Q: What chemical problem does this site on FeoA1, from Rhodospirillales, pose for an antibody Fv?

The target sequence: MTHQELDGIVTLADLLPSQEAEIVRIETDDTVFKRRMQSLGVVLGTRVSLHRSAPLGDPRIYTLMGYSLGLRNAEARQIRVRVK

The starting design: VH: QVQLQESGPGLVKPSETLSLTCTVSGGSINDWLYSWGWIRQPPGKGLEWIGSILAGDIITYNPSLKSRVTISVDTSKNQFSLKMNSMTAADTAVYYCARSDPEKDDSGIYIFGGQFAYWGQGTLVTVSS VL: QSALTQPPSVSGAPGQRVAISCTGSSANIEAANLVHWYQQLPRTAPKLLIYGDDKRPSGVPDRFSGSQSGTSASLVITGLQPEDEADYFCQSFLIRKAVWVFGTGTKVTVL

Folding the sequences together gives this model.
Amino acid sequence: MTHQELDGIVTLADLLPSQEAEIVRIETDDTVFKRRMQSLGVVLGTRVSLHRSAPLGDPRIYTLMGYSLGLRNAEARQIRVRVK
Amino acid sequence: QVQLQESGPGLVKPSETLSLTCTVSGGSINDWLYSWGWIRQPPGKGLEWIGSILAGDIITYNPSLKSRVTISVDTSKNQFSLKMNSMTAADTAVYYCARSDPEKDDSGIYIFGGQFAYWGQGTLVTVSS
Amino acid sequence: QSALTQPPSVSGAPGQRVAISCTGSSANIEAANLVHWYQQLPRTAPKLLIYGDDKRPSGVPDRFSGSQSGTSASLVITGLQPEDEADYFCQSFLIRKAVWVFGTGTKVTVL
């Protein structure tokens, strides 16, 4: 069990439909993706929830502060969140 | 191929409520990845977005129209609708419904509500005293 | 909110190049936006011409191209044809507000 799991930190792709979480950090070597996500408000403390999944479970629609983004699970796994 | 068709009255009296319906064929309004919007165009003028349904049930409105607009969905009839209260002569326009397709940007993020790829043919609504 | 600003008209002779600018205010650029372009022939519905800044739908000739830099986007028509005489609109989606914003429109005249 990792330190992150003990603190209630999981990836965004691990959220269940009724779960709310708070953005902790983006863990990626892709600086373009990281800057893009940050410009969209995916920053420390932003609240997020899983809104919907496509029929095959990928991509999934996440709601952040009154707007929505779609992410493939591969991208969502790069985003650490704290479940509330 | 998805097709959209607007229906409703072509003439509305001042202060009354406009009610329009968009019927979707060749696709399902219940497909969560698409967004469905209402756009209007006054004669000889530009396009104005009125409001949209995102992700199946998130409804957003043009802030300048929000106080008098309601958008709703009837999945059993594969339709979505527009109500606009307190119509005035300034609301005379061609009203379009359209489907917006998700767009994957260069960063791999899906943006819902990007381009309107499919449009109805439009319906002229005249507000006349 | 504010519309995207376009020149009211541009013109060119057949075979020439014309460019249409689309400029956002700082309020319209806080969420990184993709810009889309529509062609509207007289008395018809708008037709998607360019999406995602620079991509052409199937059936759109390669003489139409788009680009974006900063708060500005551009539609370029090379090899201008008489049938390109139409109104052209840009559009962005303000992701963090979930708001669609259309440009003011540009009439292209073929001389």

A: The site mixes oily side chains with arginines and the polar backbone of a strand. A binder has to cover the former while leaving the polar groups with partners or access to water. Every verdict on binding here, like every structure, comes from computation rather than measurement. Numbering is sequential along each chain, not by an antibody scheme, and each candidate is compared with the incumbent, the best design so far.

Q: Is binding impaired by heavy-chain Phe112Tyr?

A: Yes, it is predicted to be impaired. This CDR-H3 phenylalanine lies against target Ile61, Leu69 and Gly70. The added hydroxyl may be hard to accommodate in that largely nonpolar spot, though the candidate has no reliable pose to confirm it. Phenylalanine stays.

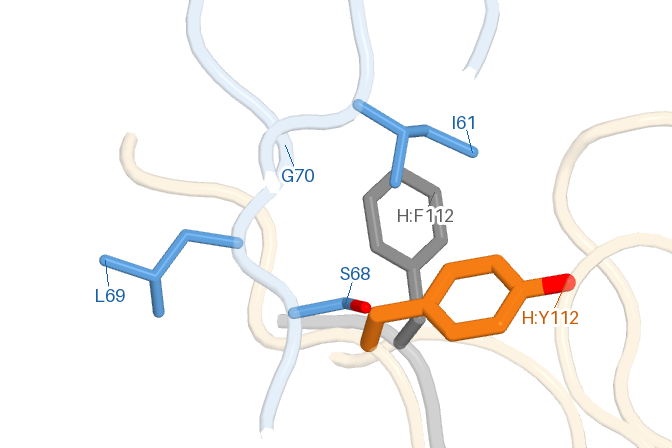
Heavy-chain Phe112Tyr, with the old side chain in gray, the new in orange, and target Ile61, Ser68, Leu69 and Gly70 in blue. These views use one predicted model apiece and draw its polar contacts as dashes; the text counts only contacts that most of the models share.

Q: In what direction, if any, would heavy-chain Ser107Gly/light-chain Glu30Arg move binding?

A: Sharply downward, by prediction, so neither is kept. The CDR-H3 serine rests on target Phe33 and Arg36, while the CDR-L1 glutamate has no regular partner. The candidate cannot be placed with confidence. Glycine might loosen the loop, or arginine might repel the target's arginines, but the two effects cannot be separated.

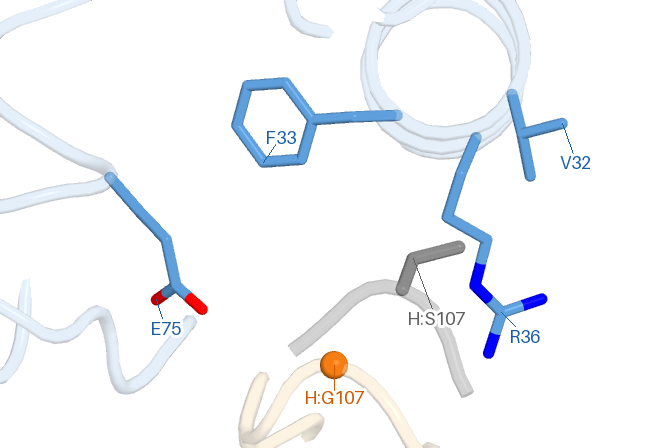
Heavy-chain Ser107Gly beside target Val32, Phe33, Arg36 and Glu75.

Q: Quick question: does heavy-chain Gly108Glu/Ile111Val make the antibody bind better?

A: No, it is expected to bind far worse, and both are dropped. In CDR-H3, the glycine grazes target Glu75 and the isoleucine brushes target Arg36 and Leu69. No trustworthy pose emerges. Placing one glutamate near another may hurt, as may trimming the isoleucine, but neither can be singled out.

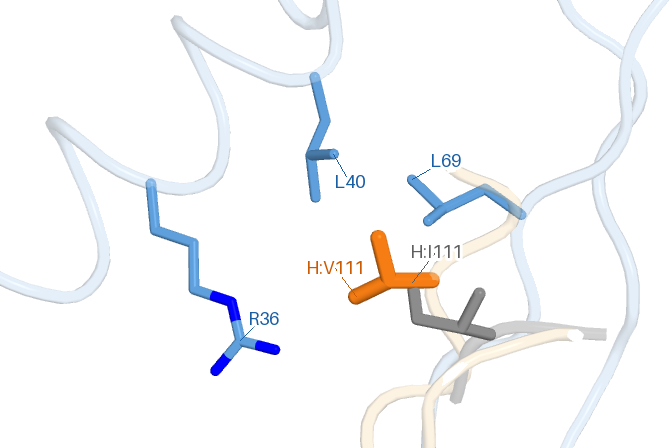
Heavy-chain Ile111Val with target Arg36, Leu40 and Leu69.

Q: Is binding impaired by light-chain Arg96Lys?

A: Yes, modelled binding is weaker, so arginine remains. This CDR-L3 residue leans on target Leu40 and Tyr67. Lysine keeps the charge, which suggests that arginine's reach or flat guanidinium group matters, although lysine's own contacts are uncertain.

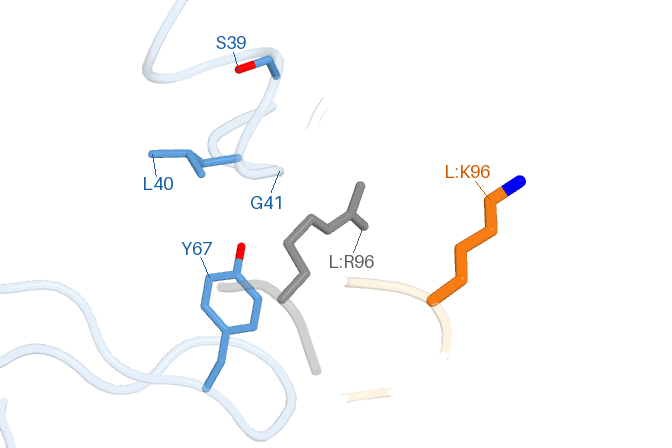
Light-chain Arg96Lys laid onto the earlier pose, with target Ser39, Leu40, Gly41 and Tyr67.

Q: Which way, if any, would heavy-chain Tyr110Glu move binding?

A: Far downward in the prediction, leaving the starting design as incumbent. The CDR-H3 tyrosine covers target Pro59, Gly70 and Arg72, pairs backbone to backbone with that glycine, and hydrogen-bonds to that arginine. Glutamate gives no dependable pose. A possible salt bridge apparently cannot replace a broad ring.

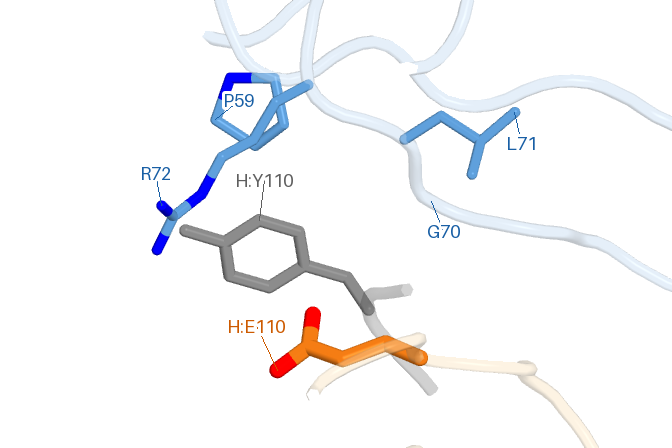
Heavy-chain Tyr110Glu with target Pro59, Gly70, Leu71 and Arg72.

Q: Does heavy-chain Tyr110Trp make it bind better?

A: Yes, predicted binding goes up, and this becomes the incumbent. Tryptophan keeps the packing and backbone hydrogen bond with target Gly70 but gives up target Pro59 and Arg72. The pose shifts: heavy-chain Leu54 reaches target Gly66 and Tyr67, and heavy-chain Lys104 no longer sits near the like charge of target Arg72. Taken with the glutamate result, this suggests the position suits a large aromatic, though the gain may arise through the repositioning.

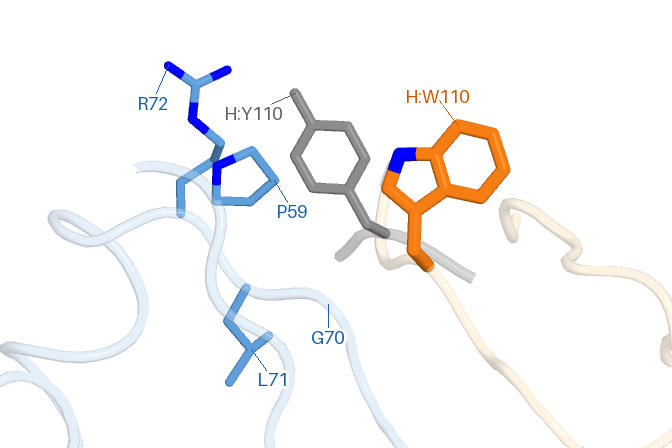
Heavy-chain Tyr110Trp with target Pro59, Gly70, Leu71 and Arg72.

Q: Is binding impaired by heavy-chain Thr60Ser?

A: Yes, computed binding suffers, and threonine is retained. In CDR-H2 it touches target Met65, whereas serine, one methyl smaller, holds no lasting contact. The pose moves, and heavy-chain Leu54 leaves target Gly66 and Tyr67. New contacts from heavy-chain Trp32 to target Ser53 and Ala54 seem not to compensate.

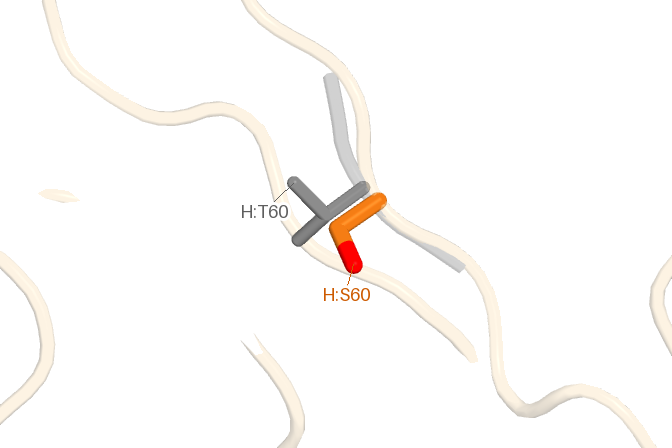
Heavy-chain Thr60Ser, with the old binder laid onto the new pose and no target residue near enough to draw.

Q: In what direction, if any, would heavy-chain Leu54Val move binding?

A: Steeply downward, as modelled, so leucine stays. This CDR-H2 residue meets target Gly66 and Tyr67. Valine is also oily, but it is shorter and branches nearer the backbone, so it may fall short of them. Its pose is too uncertain to tell.

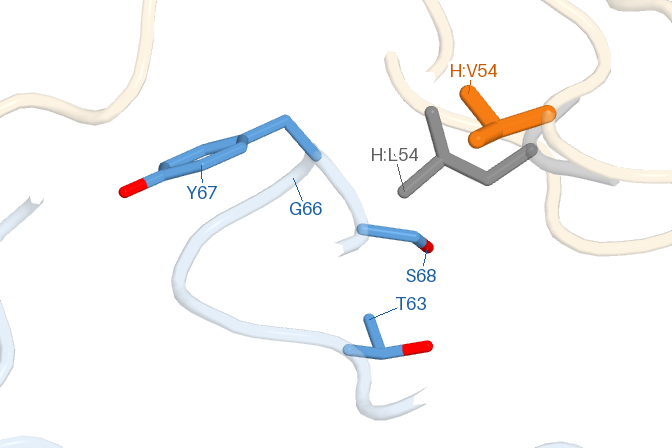
Heavy-chain Leu54Val near target Thr63, Gly66, Tyr67 and Ser68.

Q: Does heavy-chain Ile58Val/Asp105Leu improve binding?

A: No, it is predicted to bind worse, and the incumbent stands. The CDR-H2 isoleucine contacts target His51 and Thr63, while valine only skims the threonine. The CDR-H3 aspartate forms a salt bridge with target Arg36, which leucine trades for a backbone hydrogen bond to that arginine and packing against target Leu40. The lost charge pair, the reduced CDR-H2 packing, or both could be responsible.

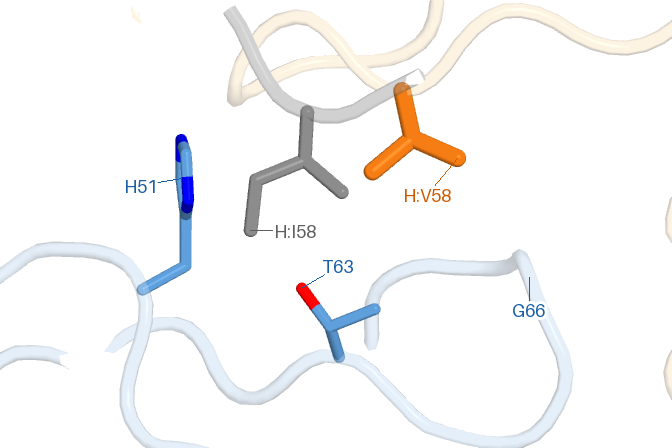
Heavy-chain Ile58Val with target His51, Thr63 and Gly66.

Q: Is binding impaired by light-chain Leu34Glu?

A: Yes, severely, according to the prediction, so it is discarded. The CDR-L1 leucine sits against target Leu40 and Tyr67. Glutamate makes no stable contact, and the pose shifts, taking heavy-chain Leu54 off target Gly66 and Tyr67. Stripping water from a carboxylate beside this oily patch is probably too costly.

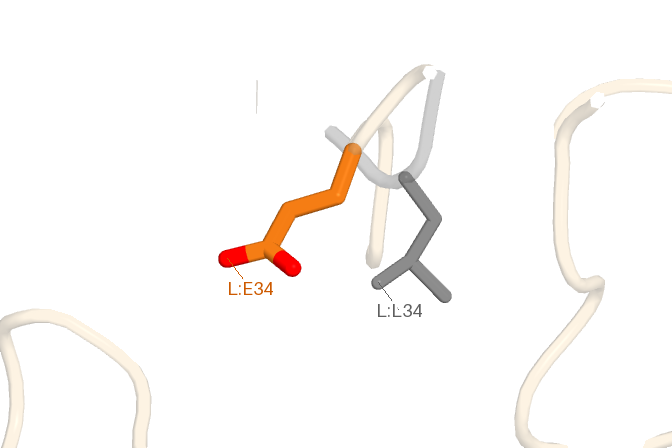
Light-chain Leu34Glu, with the old binder laid onto the new pose and no target residue near enough to draw.

Q: Which way, if any, would light-chain Phe93Arg move binding?

A: A long way downward, by computation, and phenylalanine is kept. Its ring, in CDR-L3, lies on target Gly66 and Tyr67. Arginine still contacts that tyrosine and adds hydrogen bonds to it and to the backbone of target Leu40. Those bonds presumably fail to repay losing the ring and bringing a charge into nonpolar surroundings.

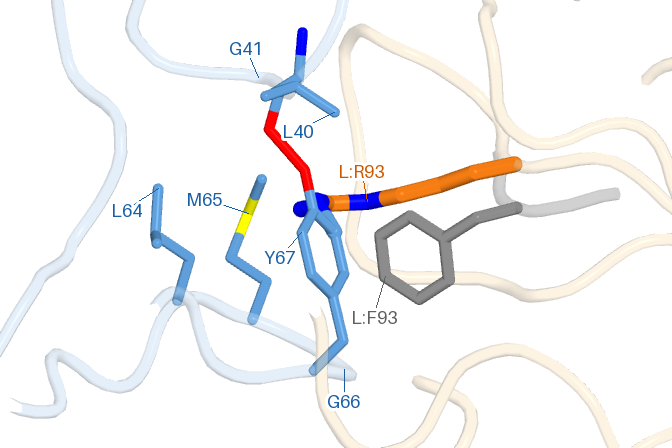
Light-chain Phe93Arg among target Leu40, Gly41, Leu64, Met65, Gly66 and Tyr67.

Q: Does heavy-chain Gly56Arg make it bind better?

A: Yes, modelled binding rises, making this the incumbent. The CDR-H2 glycine has no consistent contact, but arginine settles against target Ser53. Nearby, heavy-chain Trp32 exchanges target Arg52 for Ala54 and Pro55, and the backbone hydrogen bond of heavy-chain Ala55 moves from target Arg52 to His51. The new arginine forms no salt bridge, so the benefit plausibly comes from a better fit along this target loop.

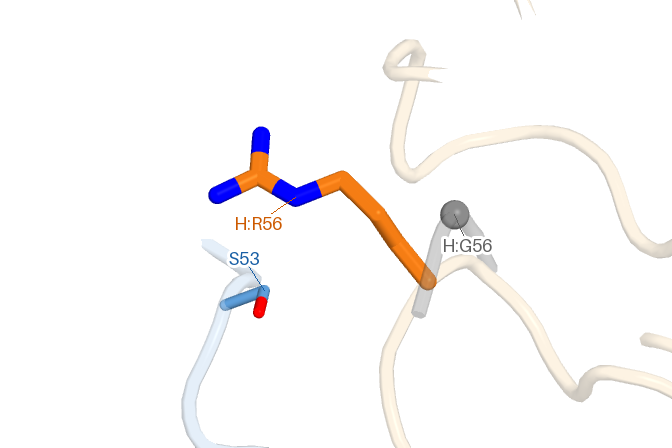
Heavy-chain Gly56Arg beside target Ser53.

Q: Is binding impaired by heavy-chain Ser107Leu/Gly114Val?

A: Not at all; it is predicted to be enhanced, and both CDR-H3 substitutions join the incumbent. Where serine only grazes target Arg36, leucine presses against it and target Val32. Valine lightly touches target Tyr67, where glycine has no steady partner. Target Leu40 also gains heavy-chain Ile111 while losing heavy-chain Ile109 and light-chain Leu34. Extra nonpolar cover on the helix is a reasonable explanation, but neither substitution is tested alone.

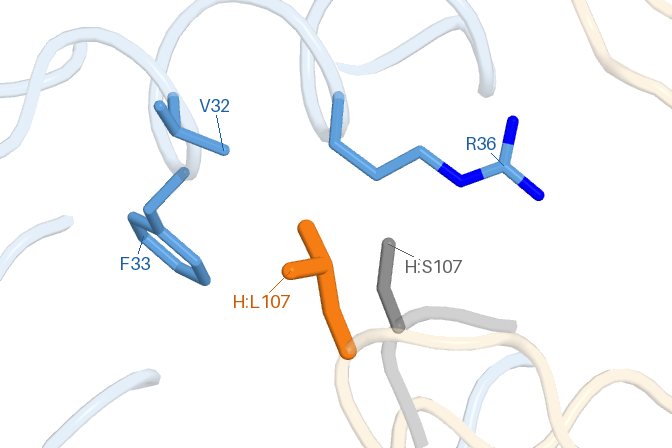
Heavy-chain Ser107Leu with target Val32, Phe33 and Arg36.

Q: In what direction, if any, would light-chain Ile95Leu move binding?

A: No direction; predicted binding stays about level, and isoleucine remains. Both isomers contact target Leu40 and Tyr67 from CDR-L3, so nonpolar bulk seems to matter more here than the position of the branch.

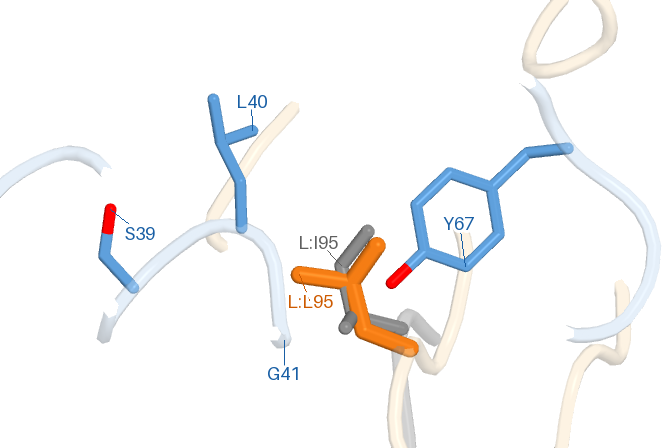
Light-chain Ile95Leu with target Ser39, Leu40, Gly41 and Tyr67.

Q: Does light-chain Ala31Glu improve binding?

A: No, it is expected to bind worse, so alanine stays. This CDR-L1 residue just brushes target Ser39, and glutamate finds no lasting partner. So small a change in contacts does not explain the decline.

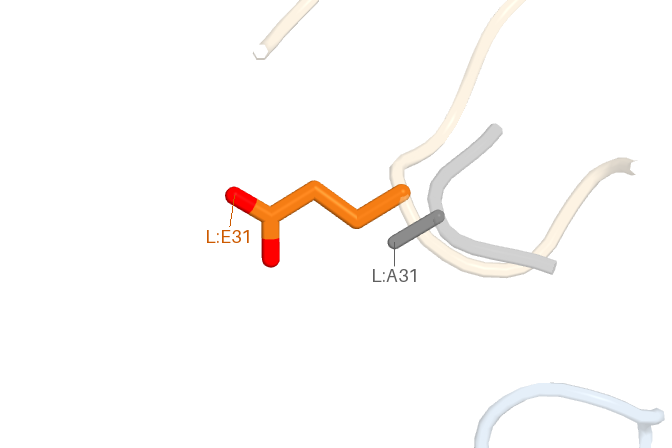
Light-chain Ala31Glu, with no target residue near enough to draw.

Q: Is binding impaired by light-chain Asn33Val?

A: No, computed binding is roughly preserved, and the incumbent is unchanged. The CDR-L1 asparagine hardly reaches target Arg36, while valine nestles against target Leu40 and Tyr67. Heavy-chain Asp106 gains a salt bridge with target Arg36, but heavy-chain Ala55 loses its backbone hydrogen bond to target His51, among other exchanges. The gains and losses may cancel.

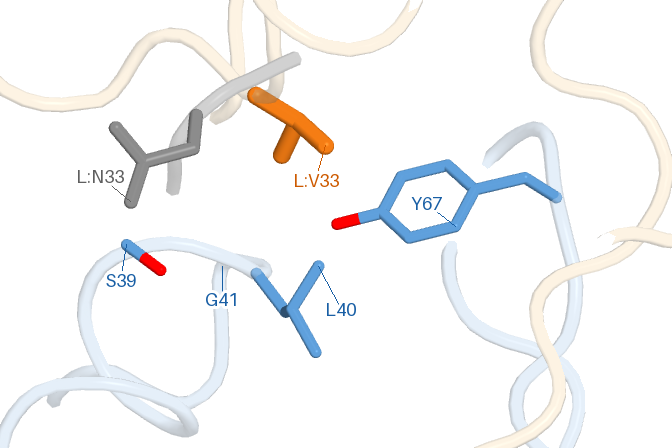
Light-chain Asn33Val, with the old binder laid onto the new pose beside target Ser39, Leu40, Gly41 and Tyr67.

Q: Which design is best overall?

A: The one carrying heavy-chain Gly56Arg/Ser107Leu/Tyr110Trp/Gly114Val with the original light chain. It is predicted to bind far better than the start, and its modelled interface is confident.

Its sequence: VH: QVQLQESGPGLVKPSETLSLTCTVSGGSINDWLYSWGWIRQPPGKGLEWIGSILARDIITYNPSLKSRVTISVDTSKNQFSLKMNSMTAADTAVYYCARSDPEKDDLGIWIFGVQFAYWGQGTLVTVSS VL: QSALTQPPSVSGAPGQRVAISCTGSSANIEAANLVHWYQQLPRTAPKLLIYGDDKRPSGVPDRFSGSQSGTSASLVITGLQPEDEADYFCQSFLIRKAVWVFGTGTKVTVL

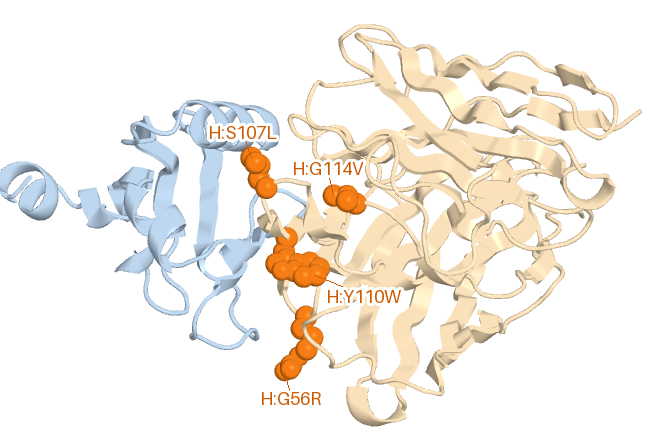
The whole final complex, with the target in pale blue, the binder in pale orange, and side chains that differ from the start as orange spheres.

Q: What does this target want from a binder?

A: The predictions favor aromatic CDR-H3 residues along the target strand, with heavy-chain Trp110 and Phe112 pairing backbone to backbone with target Gly70 and Ser68. Toward the helix, they favor aliphatic heavy-chain Leu107, Ile109 and Ile111 against target Val32, Met37 and Leu40, plus acidic heavy-chain Asp105 opposite target Arg36, though none of these four is tested singly.

In CDR-H2, they favor heavy-chain Leu54 reaching target Tyr67, heavy-chain Arg56 on target Ser53, and threonine at heavy-chain position 60. Heavy-chain Trp32 covers the target loop around Ala54, and heavy-chain Asp57 forms a salt bridge with target Arg52. Around target Leu40 and Tyr67, they favor a ring at light-chain 93 and isoleucine or leucine at light-chain 95.

They disfavor glutamate at heavy-chain 110 or light-chain 31 and 34, arginine at light-chain 93, lysine at light-chain 96, a hydroxyl on heavy-chain Phe112, and shortening heavy-chain Leu54 or Thr60.